The starting design is a 117-residue nanobody (VHH) set against a mostly helical face of a DUF6572 domain-containing protein from Pasteurella atlantica. Every structure and outcome here is predicted, and none is measured.

Target: MNKNNIVIDFIATNAKTKRTILVILYDLEFDGKNEYLIFLQDKLNSYLHIIETKEIQKYYENTKNNRGYEIRIVFKYMPNEECIKFLDLVKDFLKNEDIEFSYEVFS

Starting design: QVQLQESGGGLVQPGGSLRLSCAASGFSIFDYDMRWYRQAPGEEREFVAFINFLGRRTNYADSVKGRFTISRDNGKNTLYLQMNSLKPEDTAVYFCVAIDSDNNESWGQGTQVTVSS

Folding the sequences together gives this model.
């Protein structure tokens, strides 16, 4: 499988809600450049694409009977203020798409 | 200090096509919703098209629906408007608008589109 077709960093199931969790891992420091925004937007749109087309079900059979989706970003370093504003917009947008959204800093 | 510069306007015959560009500088458009507006001589500004910050939600004025397509390339920091099947009533100055998370608007200078036989 070509890496560029489907790249999910980590996938899990929320045992309580039975939603599928798609995780984006981000392990770079925030250095004032906008490269993180391009990366996060591309990963988000890629995850949304495979959800909307149901392509995820071809590679992860466990998702066929899920109760929906969550997207989670796991940061190695604390995101800067600009990133947090972007993430808040993403959360609001995904709420309207019935996709839960969260982020956390892995310590 | 948001700066927006439209380009791609010009004179075109009815039924023709144009592609407008709006280059942003001094900021990244990643977290901005973007709009096109237009204004004909002696008229109020009119909404044309909207695209959200992720590029996954769009909306169009009824008068352009099916003929115009808004798009964005965040890597090039640029907003586009593809205008097909142009009509004389599309003649106007077209403005790019960036809308931040606090709903503040930043406007470009505009580019003239003239549709005439």

In CDR2, binder Phe53 and Leu54 cover a hydrophobic patch of target Phe86, Leu89, Val90 and Phe93, while Arg56 and Arg57 pair with target Glu52 and Glu97, respectively. CDR1 meets target Asn34, Leu37 and Leu89, and framework Asn74 hydrogen-bonds to target Gln41. This design is the first reference, and an edit carries forward only if it outranks the current reference.

## Round 1: N52L

Leucine replaces binder Asn52, a CDR2 residue that only grazes target Phe93. The variant ranks lower and has no reliable pose. The polar amide may support the loop's shape in a way leucine cannot.

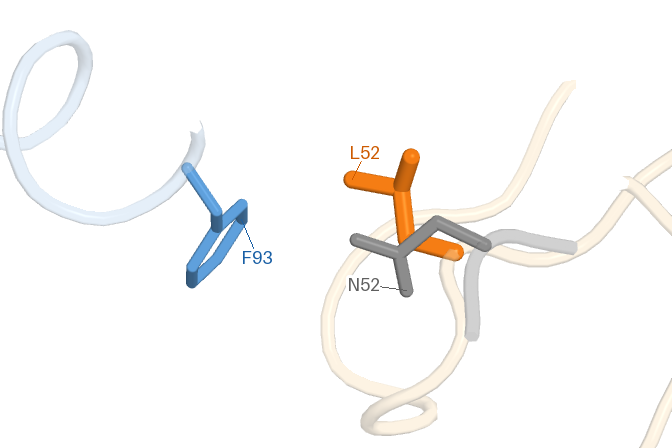
N52L laid onto the reference pose, with the old side chain gray, the new one orange and target Phe93 blue. Here and below, any dashes link polar atoms that lie close in one sampled model; some don't hold up in repeat predictions, and the text doesn't count them.

## Round 2: L54I

Binder Leu54, resting on target Phe86 and Phe93, becomes its isomer isoleucine. This scores below the reference, and its placement is uncertain. Size and hydrophobicity hardly change, so branching closer to the backbone probably spoils the fit.

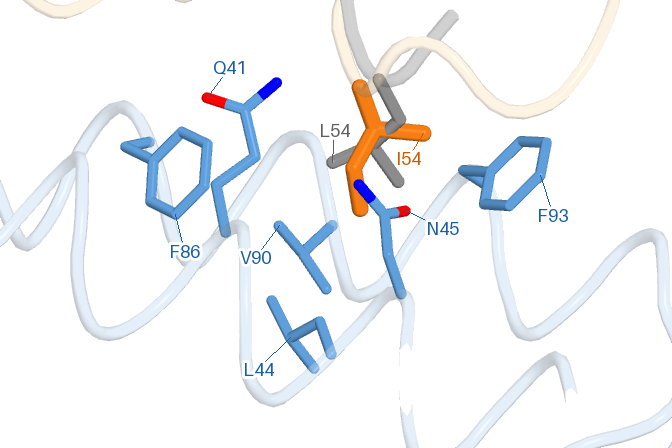
L54I with target Gln41, Leu44, Asn45, Phe86, Val90 and Phe93.

## Round 3: F30S

In CDR1, serine takes the place of Phe30, which leans on target Leu37. The design ranks lower. No dependable pose emerges, but a small polar side chain presumably leaves that leucine poorly covered.

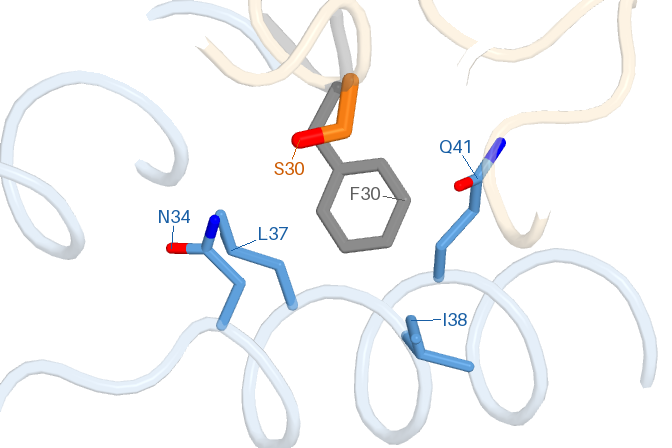
F30S overlaid on the reference pose, with target Asn34, Leu37, Ile38 and Gln41.

## Round 4: S28M

Binder Ser28, hydrogen-bonded to Asn34 in a target loop, becomes methionine. The variant ranks about level, so serine stays. Its hydroxyl may matter little, though the new pose is too uncertain to show what methionine does.

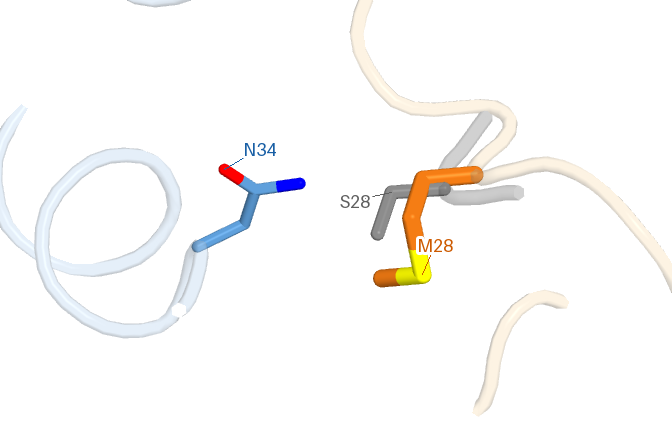
S28M beside target Asn34.

## Round 5: L54D

Aspartate replaces binder Leu54 against target Phe86 and Phe93. The result scores below the reference, without a convincing pose. A carboxylate is costly to pull out of water, and these aromatic rings likely offer little in return.

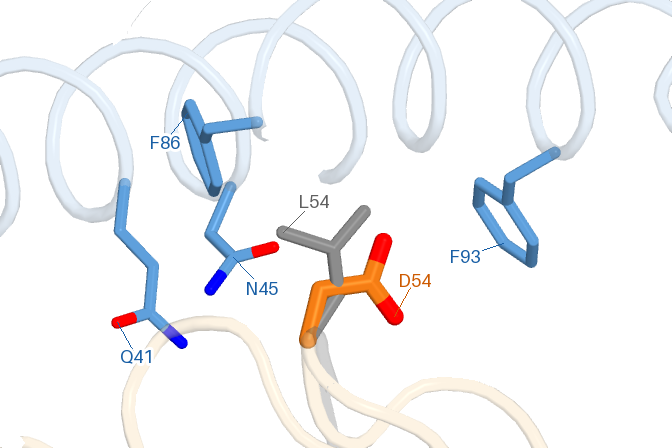
L54D laid onto the reference pose, with target Gln41, Asn45, Phe86 and Phe93.

## Round 6: R56Y

Binder Arg56 lies along target Asn45, Leu48 and Phe93 and forms a salt bridge with Glu52. With tyrosine there, the design ranks higher and becomes the reference.

Tyr56 keeps those neighbours and hydrogen-bonds to target Glu52 and the backbone of Leu48. A rigid ring probably fills this stretch of helix surface better than a flexible arginine, enough to outweigh the lost charge pairing.

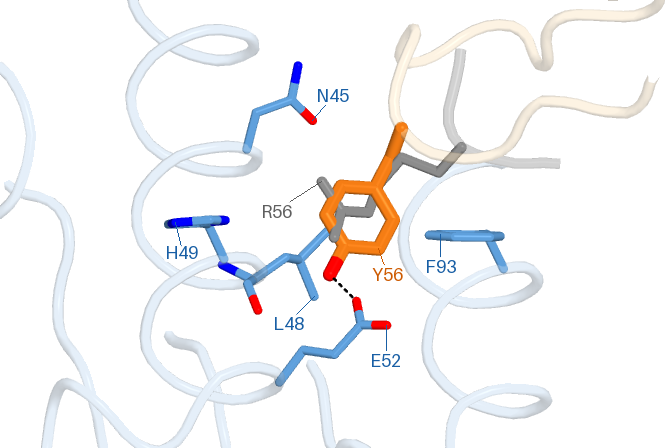
R56Y with target Asn45, Leu48, His49, Glu52 and Phe93.

## Round 7: L54E

Binder Leu54 now touches target Gln41, Leu44, Phe86 and Phe93, and its backbone hydrogen-bonds to Asn45. Glutamate in its place ranks far lower and cannot be placed reliably. As with aspartate, the likely trouble is a charge in a largely nonpolar site.

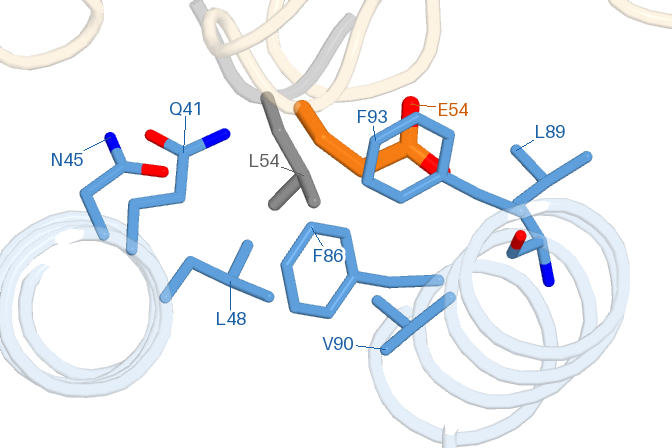
L54E overlaid on the reference pose, with target Gln41, Asn45, Leu48, Phe86, Leu89, Val90 and Phe93.

## Round 8: F53Y

This edit adds a hydroxyl to binder Phe53, which nestles among target Phe86, Leu89, Val90 and Phe93. The variant scores far below the reference and finds no trustworthy pose. The patch may have neither room nor a hydrogen-bond partner for the hydroxyl.

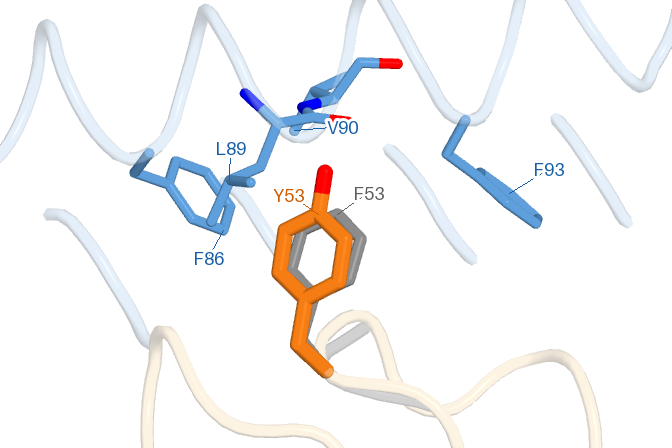
F53Y laid onto the reference pose, with target Phe86, Leu89, Val90 and Phe93.

## Round 9: N52F

Binder Asn52, at the edge of target Phe93, becomes phenylalanine. It ranks far lower, with the pose unresolved. Taken with the leucine result, this suggests that the position tolerates hydrophobic bulk poorly, despite the aromatic neighbour.

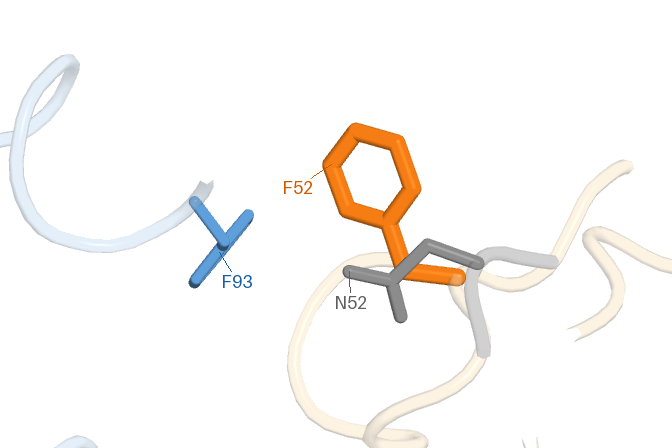
N52F beside target Phe93.

## Round 10: Y56F

This edit removes the hydroxyl from binder Tyr56, which hydrogen-bonds to target Glu52 and the Leu48 backbone. The ranking is essentially unchanged, and tyrosine stays.

Phe56 sits against target Leu48, Glu52 and Phe93, while binder Leu54 gains a backbone hydrogen bond to target Gln41. The ring seems to supply most of tyrosine's benefit, though the new bond may compensate in part.

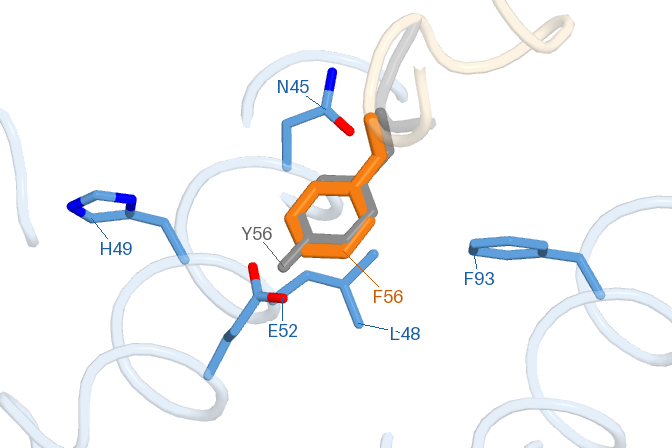
Y56F with target Asn45, Leu48, His49, Glu52 and Phe93.

## Round 11: F53M

Methionine replaces binder Phe53 on target Phe86, Leu89, Val90 and Phe93. The design scores far below the reference and lacks a credible pose. Hydrophobicity alone appears insufficient: the site probably needs phenylalanine's flat, rigid shape too.

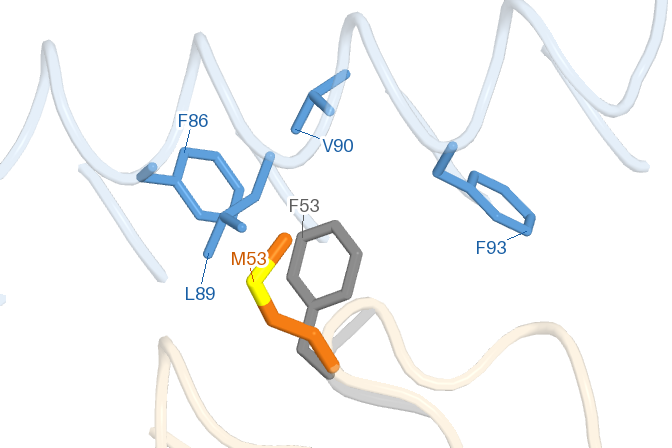
F53M overlaid on the reference pose, with target Phe86, Leu89, Val90 and Phe93.

## Round 12: D31A

In the reference, CDR1 Asp31 forms a salt bridge with target Lys85 and touches Leu89. Trimming it to alanine ranks about the same, and the edit is not kept. Ala31 merely brushes target Leu89, so the salt bridge seems to bring little net benefit.

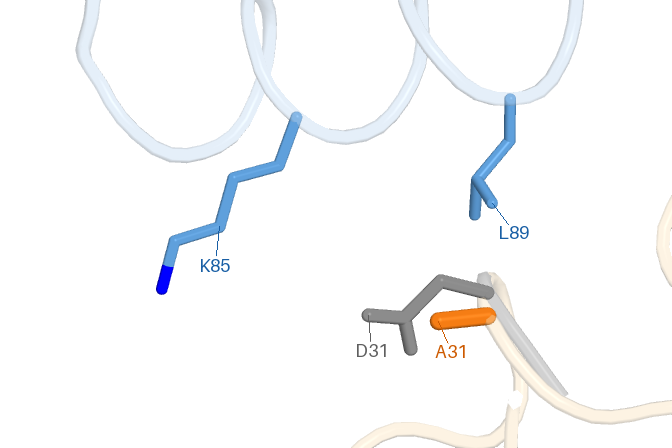
D31A with target Lys85 and Leu89.

## Round 13: D31F

Binder Asp31, still against target Lys85 and Leu89, becomes phenylalanine. This scores far above the reference and replaces it, carrying R56Y along.

Phe31 contacts target Leu37, Glu82, Lys85, Phe86 and Leu89. Binder Phe30 trades target Glu82 and Phe86 for Ile38 and Gln41, and binder Tyr56 picks up target His49. The new ring likely bridges neighbouring helices, burying nonpolar surface that aspartate and alanine leave open.

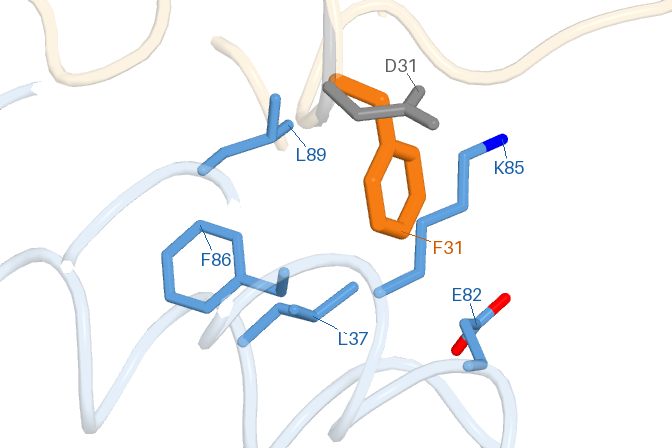
D31F with target Leu37, Glu82, Lys85, Phe86 and Leu89.

## Round 14: I29L

Leucine replaces CDR1 Ile29, which has no consistent contact with the target. The variant ranks higher, so the edit joins the reference. Leu29 makes no lasting contact either, leaving the gain unexplained by the interface. An effect on loop shape is one possibility.

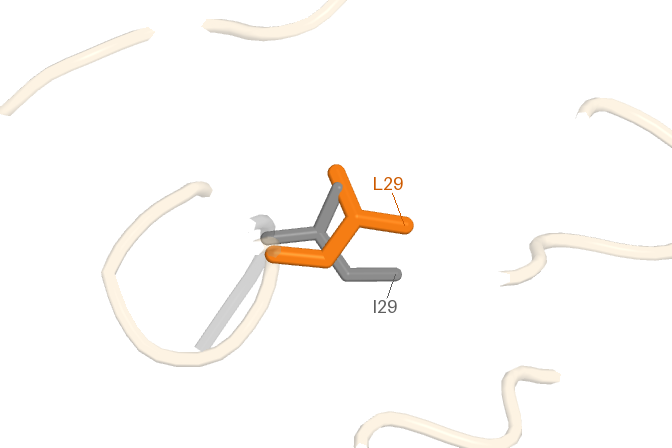
I29L, with no target residue near enough to draw.

## Round 15: Y56T

Binder Tyr56 lies against target Asn45, Leu48 and His49, hydrogen-bonding to Glu52 and the Leu48 backbone. Threonine here ranks far lower.

Thr56 only skims target Asn45, Leu48 and Phe93, and binder Leu54 loses its contact with target Gln41. Since phenylalanine holds level at this position, the ring's reach appears to matter more than having a hydroxyl.

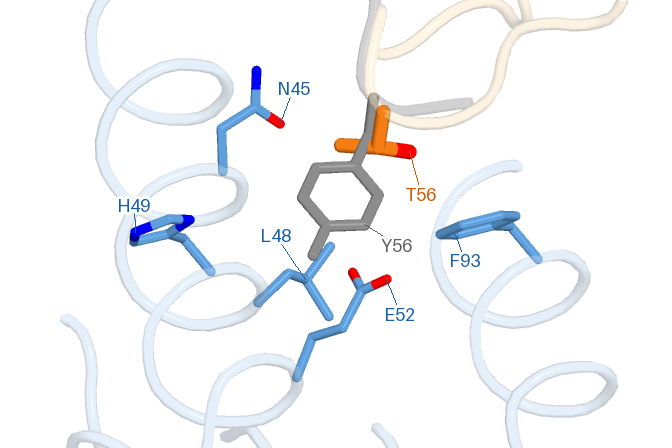
Y56T with target Asn45, Leu48, His49, Glu52 and Phe93.

## Round 16: F31V

Valine replaces binder Phe31, which spans target Leu37, Glu82, Lys85, Phe86 and Leu89. The design scores far below the reference.

Of these, Val31 retains only Phe86 and Leu89, while binder Phe30 exchanges target Gln41 for Asn34. Valine is nonpolar but probably too short to bridge the helices.

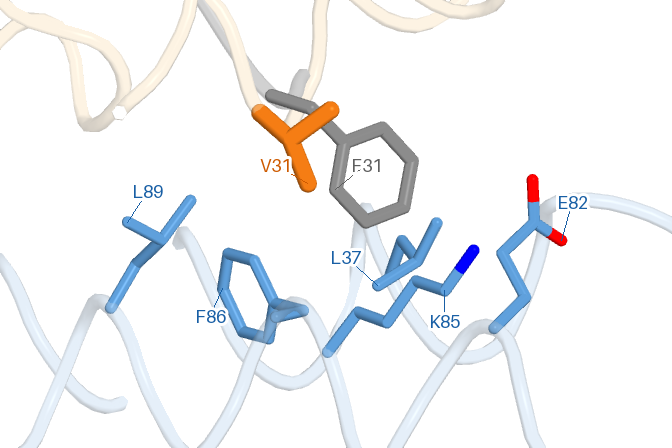
F31V with target Leu37, Glu82, Lys85, Phe86 and Leu89.

## The best design

The best design is R56Y+D31F+I29L. It ranks far higher than the start, and its interface is predicted with confidence.

Final sequence: QVQLQESGGGLVQPGGSLRLSCAASGFSLFFYDMRWYRQAPGEEREFVAFINFLGYRTNYADSVKGRFTISRDNGKNTLYLQMNSLKPEDTAVYFCVAIDSDNNESWGQGTQVTVSS

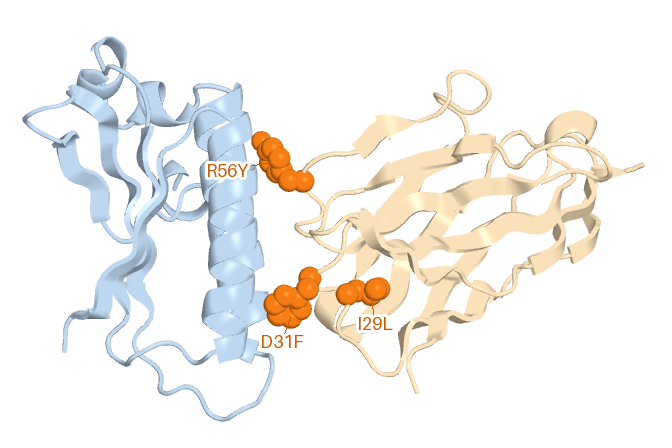
The whole final complex, target pale blue and binder pale orange, with the side chains changed by R56Y+D31F+I29L as orange spheres.

## What this target wants

The predictions favor closely fitted aromatic and aliphatic side chains across the target's helices. Binder Phe53 and Leu54 cover the patch around target Phe86 and Phe93. Phenylalanine at binder position 31 extends that cover to target Leu37, with Phe30 alongside. Position 56 does best with a ring against target Leu48, whether tyrosine or phenylalanine. Leucine is preferred at 29 and asparagine at 52, perhaps for loop shape.

Binder Arg57 ends up paired with target Glu52 and Glu97, and binder Asn74 still bonds to target Gln41, but neither is tested by an edit. The polar contacts of binder Ser28 and Asp31 appear dispensable.

For predicted binding, avoid acidic side chains at 54, hydrophobic bulk at 52, and small replacements for the rings at 30, 31 and 56. Even conservative swaps at 53 and 54 rank lower, which suggests that this surface selects for shape as well as hydrophobicity.